The site on the bacterial transcriptional regulator MraZ posed a problem of mixed chemistry. Aromatic and aliphatic side chains lay among acids and bases, so a binder had to cover nonpolar surface without stranding charges away from water.

Target sequence: MFLGTYTPKLDDKGRLTLPAKFRDALAGGLMVTKSQDHSLAVYPRAAFEQLARRASKAPRSNPEARAFLRNLAAGTDEQHPDSQGRITLSADHRRYASLSKDCVVIGAVDYLEIWDAQAWQNYQQIHEENFSAASDEALGDIF

Starting design, a 94-residue minibinder with three helices: SASESAAARTRRERRIMRRALRRILRRLRQQQQQQQDQDDDDQDEIQDLIEYAEAILEALENGDGLSFSDLLFLFNILIRRARRYRRRRRRRSS

A model of the two together, with the target as the first chain:
């Protein structure tokens, strides 16, 4: 289970130290892929395999299954964190997420996301304002 | 009226989110019961959604150091996953 927000820094070699709290769950290997909000998603290897298996069982006409499989094909990196809990983000991934030195790692329960710090701050401000302004509509839209 | 305090706003927003999560959980559990005699893959998928929603609710009530923005991020992911499940269900019924 991944919960919490951490602010690691990206080094000159594109390496990022994962939060110590998350390292045991990722020690067996992890997959880095592109997320739909121009962030990166990091899955434990086993969780990624389950998601891929589930997507491959969906009908080929399913747009969401096709989008997931396209993200797999578009550049998923398998990695094992080093002895210091670091992973290396590819240049393609760093460009996709527009990563600067200041990054945010946030737990999303069964996976985590890596964001540029400014992009994360902008995301938070927008979504908090929307939630506060349209709370009753958001609840109705759920059902 | 021009300025609700940040703490008061956060408490109100957390209360609203808690109610929404409980409604979502109730709906998912009812749907799980109604589909108990159906596809095993659907049962696994809806069980995963229930567990995800339960994790968010527990984090909302007991989460150490989680801001409302962190919780809202998790909530938005749940909504996206639930909508995806509902769309998949509609296509199977045709």
């Amino acid at each position: 289970m991944f919960l919490g927000t951490y602010t690691p820094k990206l080094d000159d070699k594109g390496r990022l130290t994962l939060p110590a709290k998350f390292r045991d769950a990722l020690a067996g290997g992890l997959m880095v892929t592109k997320s739909q909000d121009h962030s990166l998603a990091v899955y434990p290897r086993a969780a990624f395999e389950q998601l891929a298996r589930r997507a491959s069982k969906a009908p080929r006409s399913n747009p969401e299954a096709r989008a997931f499989l396209r993200n797999l094909a578009a550049g998923t990196d398998e990695q094992h964190p080093d002895s210091q809990g670091r992973i290396t983000l590819s240049a393609d991934h760093r460009r996709y997420a527009s990563l600067s030195k200041d990054c945010v790692v946030i737990g999303a329960v069964d996976y985590l996301e890596i964001w540029d710090a400014q992009a994360w701050q902008n995301y938070q401000q927008i979504h908090e304002e929307n939630f506060s302004a349209a709370s009753d509509e958001a609840l109705g839209d759920i059902f | 009226s021009a300025s609700e305090s940040a703490a008061a706003r956060t408490r109100r927003e957390r209360r609203i989110m808690r109610r929404a999560l409980r409604r979502i959980l109730r709906r998912l559990r009812q749907q799980q019961q109604q589909q108990q005699d159906q596809d095993d893959d659907d049962q696994d998928e809806i069980q995963d959604l229930i567990e995800y929603a339960e994790a968010i609710l527990e984090a909302l009530e007991n989460g150490d150091g989680l801001s409302f923005s962190d919780l809202l991020f998790l909530f938005n992911i749940l909504i996206r996953r639930a909508r995806r499940y509902r769309r998949r269900r509609r296509r199977r019924s045709s």

Binding was never measured, and every structure and outcome here came from prediction. Each round edited the reference, meaning the best binder so far. Residues belong to the binder unless assigned to the target.

## Round 1

For E13D, F73L and R83K, the predicted verdict was a severely impaired binder, and no reliable complex emerged. In the reference, F73 of helix 3 lay against target I106, E113, W120 and Y123, a pocket that leucine might underfill. Shortening E13 and replacing R83 could also have disturbed their links to target S132 and D141, respectively.

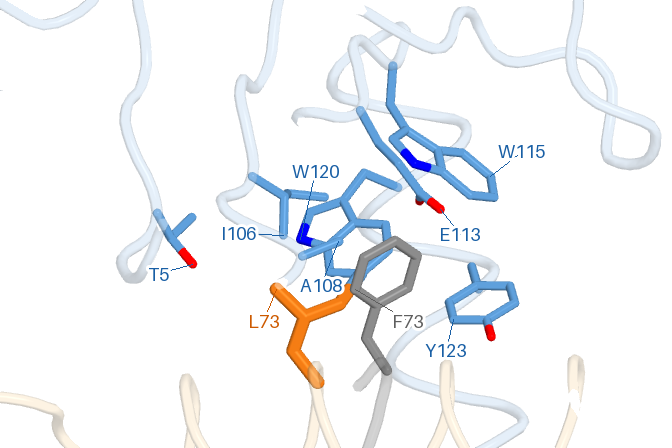
F73L beside target I106, W120 and Y123, with the old side chain gray, the new one orange and target residues blue, as in all close-ups. Each close-up shows one of several predicted models, with close polar atoms joined by dashes; the text follows the consensus of the predictions, so the two can differ.

## Round 2

When R9Y, R23E and R91Q were modelled, the complex was essentially unaffected, and the reference stood. Residue 91 gave up its packing on target P63, Y9 found no lasting partner, and E23 settled against target L139. These arginines therefore appeared peripheral.

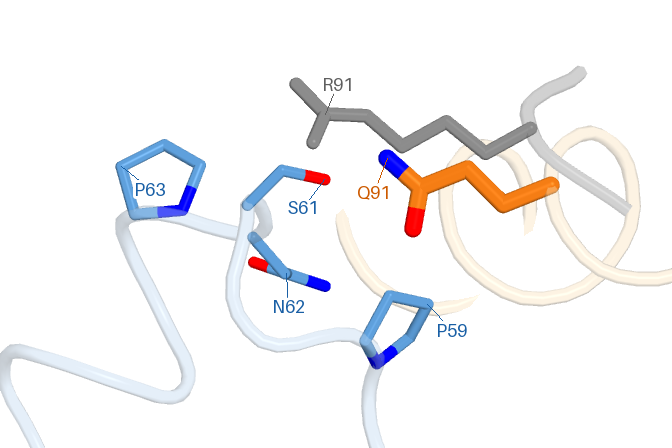
R91Q near target N62 and P63.

## Round 3

With D41N, L72M and N76I introduced, predicted binding declined, and the edits were dropped. L72 had touched target H127, E128 and F131, whereas methionine kept only F131. I76 packed on target H127 but could not hydrogen-bond to it as asparagine had, and neutral N41 lost the salt bridge to target K57.

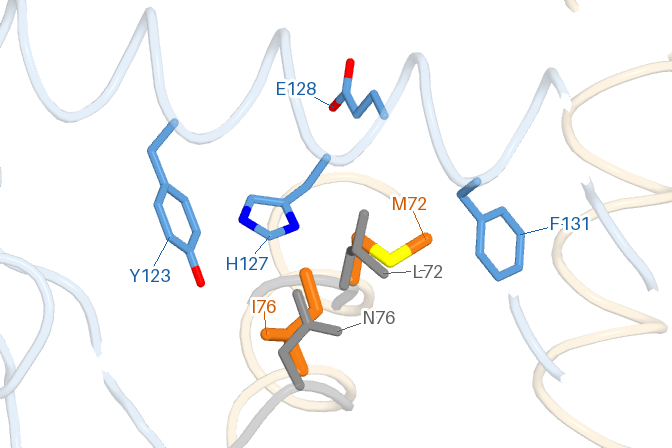
L72M and N76I against target H127, E128 and F131.

## Round 4

L72M, R80V and R84K amounted to a downgrade in predicted binding and were discarded. M72 again retained only target F131. Valine, short and uncharged, lost R80's packing on target Q36 and its salt bridge to target D37, while K84 touched target E64 without the former ion pair.

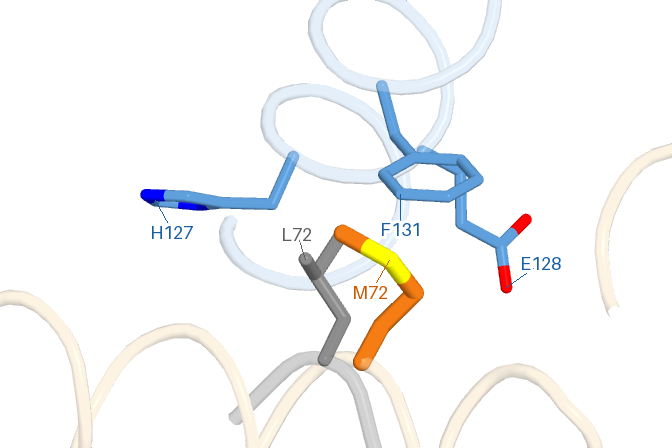
L72M beside target H127, E128 and F131.

## Round 5

With A59K, R84K and R91L, binding was expected to fall far below the reference, and the binder could not be placed reliably. A59K put a charge near the nonpolar target L3, a plausible penalty. The replaced arginines, R84 and R91, had met target E64 and P63, respectively.

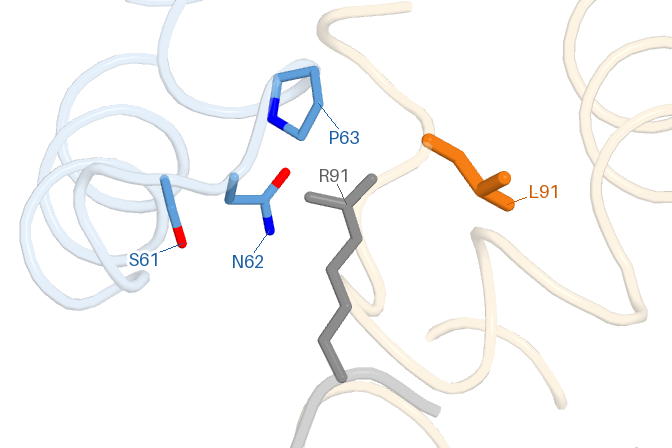
R91L near target N62 and P63, with the variant laid onto the earlier pose.

## Round 6

The computed verdict on I16V, L74H and R87K was a badly impaired binder, with no dependable pose. L74 had covered target A108 and V109, a nonpolar patch probably ill suited to histidine. The other edits trimmed a side chain resting on target F131 and L139 and altered a salt-bridging partner of target E64.

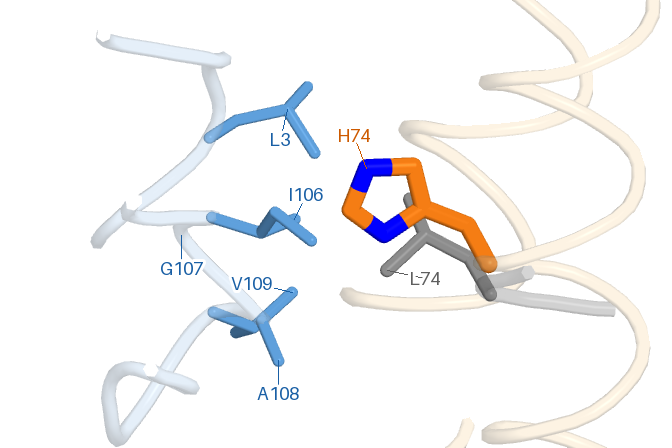
L74H beside target A108 and V109.

## Round 7

Modelling D48S, F68W and L72F destabilized the complex greatly, leaving its geometry uncertain. F68 and L72 both abutted target F131, and enlarging them together may have crowded it. Serine also removed the charge that had paired with target R54.

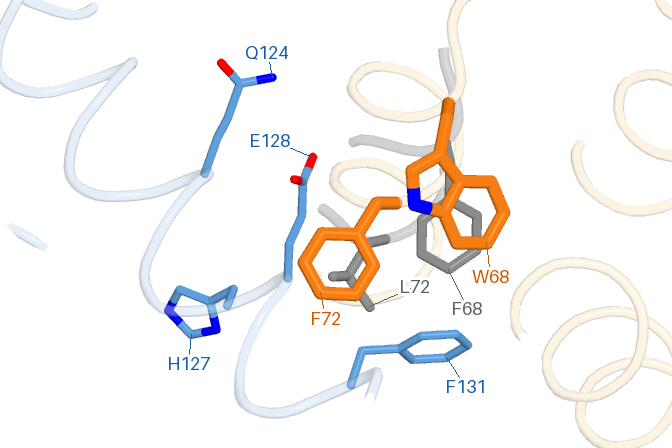
L72F and F68W around target H127 and F131.

## Round 8

When R23A, N62Q and R86K were introduced, predicted binding held steady, and the reference remained. Positions 23 and 62 had contributed little contact. K86 traded arginine's hydrogen bond to the backbone of target I142 for packing on target F143, and R80 gained a hydrogen bond to target Q36, perhaps compensating.

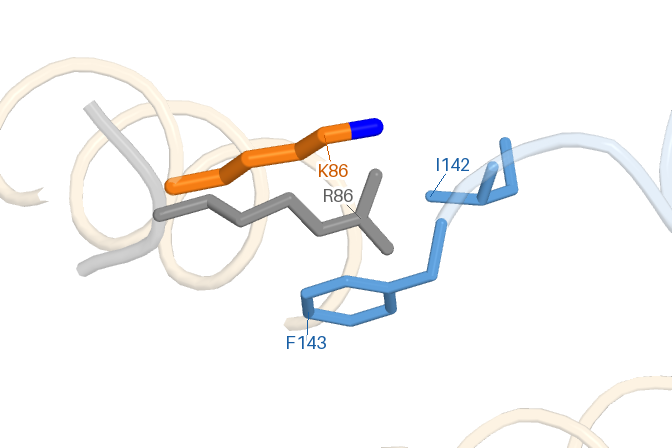
R86K beside target I142 and F143.

## Round 9

R23F, Y52E and I79M were a steep downgrade in predicted binding and yielded no trustworthy pose. Y52 had packed on target V109, and glutamate there risked repulsion from the adjacent target D110. Flexible methionine may also have fitted target I142 less well than I79, while R23 had only grazed the target.

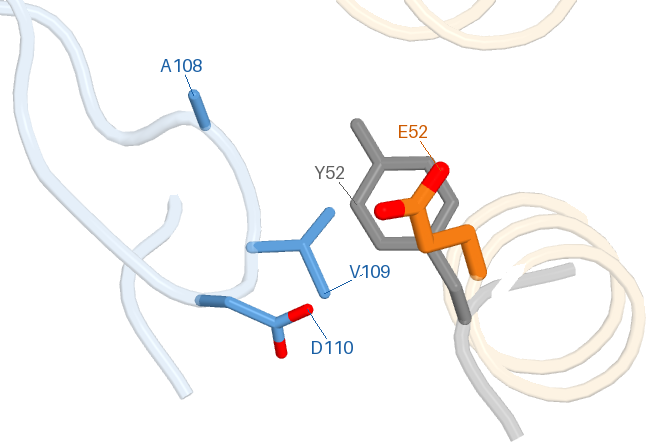
Y52E near target V109 and D110.

## Round 10

Given I24Y, F73E and R80T, binding was expected to decrease relative to the reference, which was kept. E73 still touched target W120 and hydrogen-bonded to target Y123, but it lost target I106 and sat close to the like charge of target E113. T80 lost the salt bridge to target D37, while Y24 preserved packing on target F143.

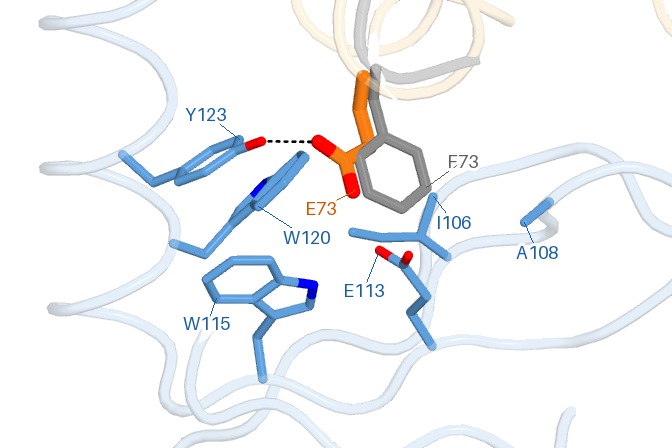
F73E among target I106, E113, W120 and Y123.

## Round 11

For D70E, A82T and R87A, the predicted verdict was an improved binder, which became the reference. The longer E70 kept aspartate's hydrogen bond to target T5 and also reached that residue's backbone. T82 packed on target I142 and F143, where alanine had made no lasting contact. These gains, with new salt bridges from R19, D39 and D41, apparently outweighed the loss of R87's pairing with target E64.

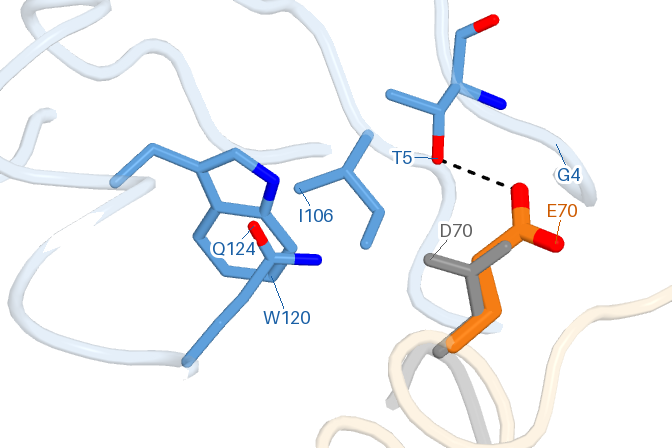
D70E beside target G4 and T5.

## Round 12

When E45W, Y52N and R92Y were modelled, the complex was stabilized, and all were carried forward. In helix 2, W45 kept glutamate's packing on target R54 and spread its broad ring onto target E64 and A65. N52 stayed against target V109 and added a hydrogen bond to target D110, suggesting that a neutral donor suited this acidic neighbour. Residue 92 remained without a steady partner.

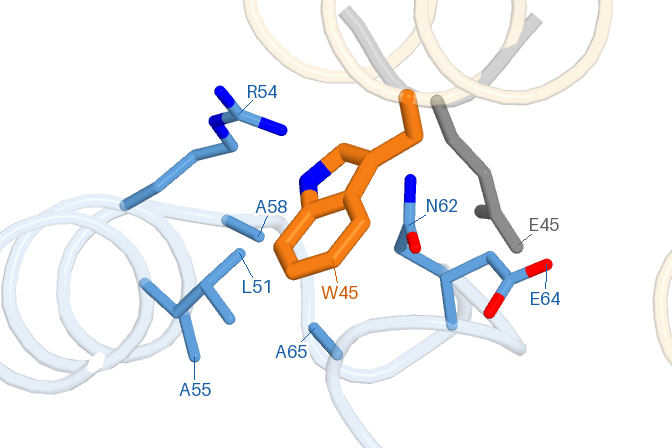
E45W near target R54, E64 and A65, with the old binder laid onto the new pose.

## Round 13

On introducing M17L, A20Y and D41Q, predicted binding barely moved, and the reference was retained. L17 packed on target F131 as methionine had. Y20 added packing on that ring and a hydrogen bond to target D136, and Q41 met target K57 and A58. F75, however, lost target F131, possibly offsetting these gains.

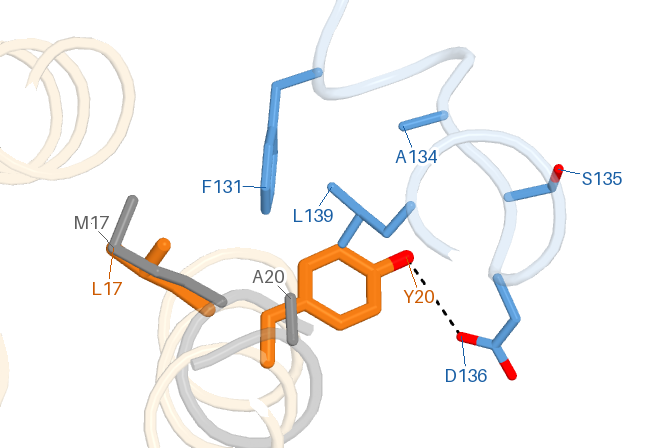
A20Y and M17L near target F131, D136 and L139.

## Round 14

E70H, L72M and R83M were a major downgrade in predicted binding, with no credible placement. Histidine probably could not reproduce the carboxylate's hydrogen bonds to target T5, and L72M had narrowed contact in earlier rounds. R83 had by now only brushed target I142.

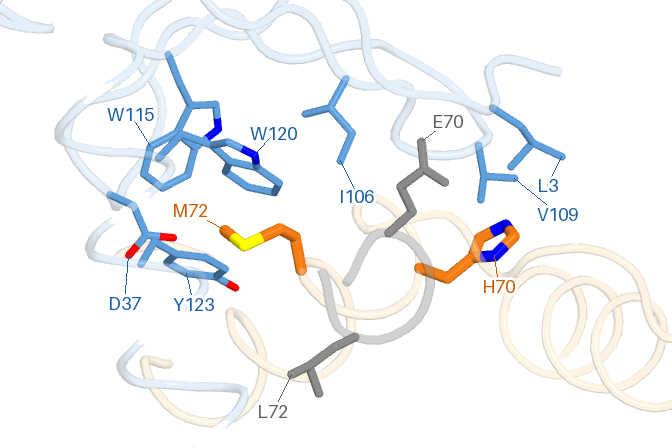
L72M and E70H, laid onto the earlier pose, with target I106, W120 and Y123.

## Round 15

With I16K, A55T and A59L, binding was expected to increase, and this variant became the reference. Like isoleucine, K16 of helix 1 packed on target F131, but it also hydrogen-bonded to the backbone of target F131, S132 and A134. Lysine plausibly suited this helix end by offering both a hydrocarbon stem and an amine for exposed carbonyls. T55 and L59 packed on target V109 and L3, respectively, where the alanines had made little or no contact.

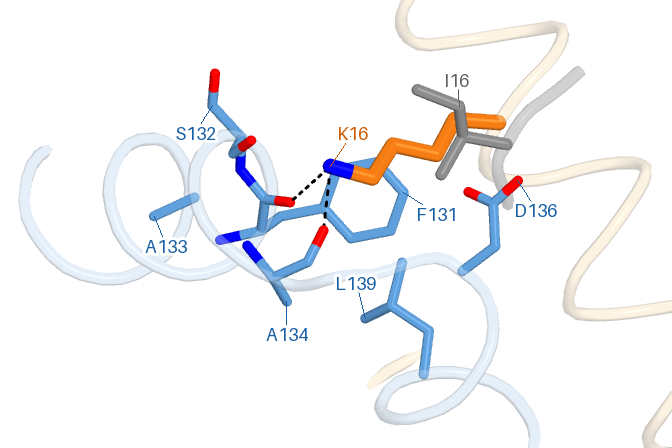
I16K beside target F131, S132 and A134.

## Round 16

The computed verdict on M17Q, S69N and I79V was a greatly impaired binder, so the reference stood. N69 still touched target Q124 but lost serine's hydrogen bond to target E128. The shorter V79 scarcely reached target I142, and Q17 set a polar amide against target F131. I24 also lost target I142, and D41 its salt bridge to target R53.

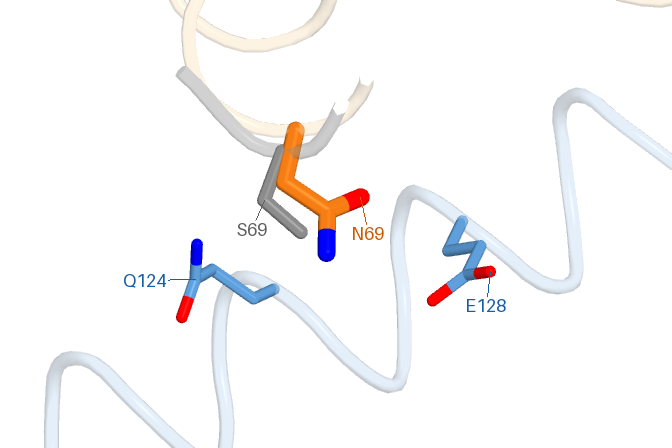
S69N beside target Q124 and E128.

## Round 17

Modelling F68Y, E70W and I77V destabilized the complex severely, and no convincing pose remained. Tryptophan replaced the carboxylate bonded to target T5 with a bulky ring. Tyrosine added a hydroxyl near target F131, and valine shortened the side chain that had met target Y111. Their contributions could not be separated.

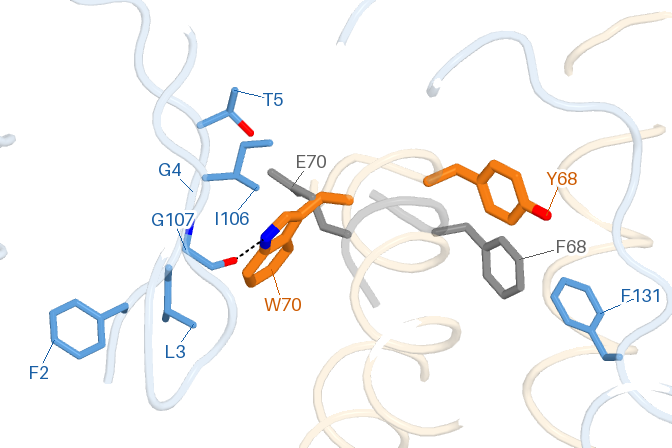
E70W and F68Y with target T5 and F131.

## The resulting design

The best design was that of round 15: SASESAAARTRRERRKMRRALRRILRRLRQQQQQQQDQDDDDQDWIQDLIENAETILELLENGDGLSFSELLFLFNILIRRTRRYRARRRRYSS

It carried I16K, E45W, Y52N, A55T, A59L, D70E, A82T, R87A and R92Y. Its interface was modelled with confidence, and its predicted binding far exceeded that of the start.

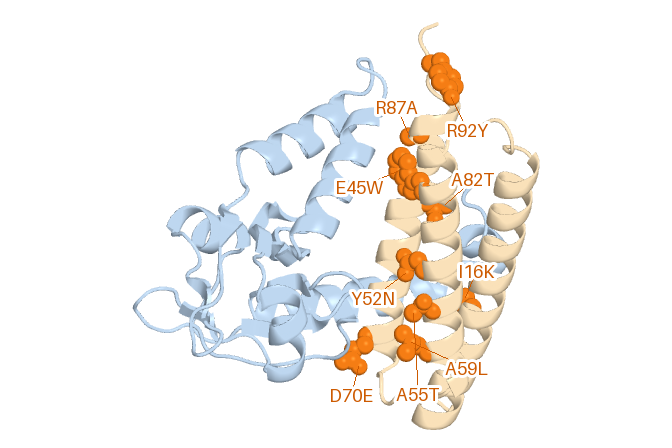
The final complex, with the target pale blue, the binder pale orange and side chains differing from the start as orange spheres.

Because edits came in groups, preferences at single positions remained inferences. The predictions favored a nonpolar face on helix 3: phenylalanine at 73 for target I106, W120 and Y123, F68 and L72 around target F131, L74 on target A108 and V109, and I79 on target I142. Larger side chains at 45, 55, 59 and 82 extended this coverage.

Among polar groups, the predictions favored lysine at 16 for the target backbone, serine at 69 for target E128, glutamate at 70 for target T5, asparagine at 76 for target H127 and arginine at 80 for target D37. Acids on helix 2 complemented target R53, R54 and K57. The changes to avoid, by the same predictions, were acids at 52 or 73 near target carboxylates, rings at 70, substitution of F68, L72 or I79, and short neutral residues at 80.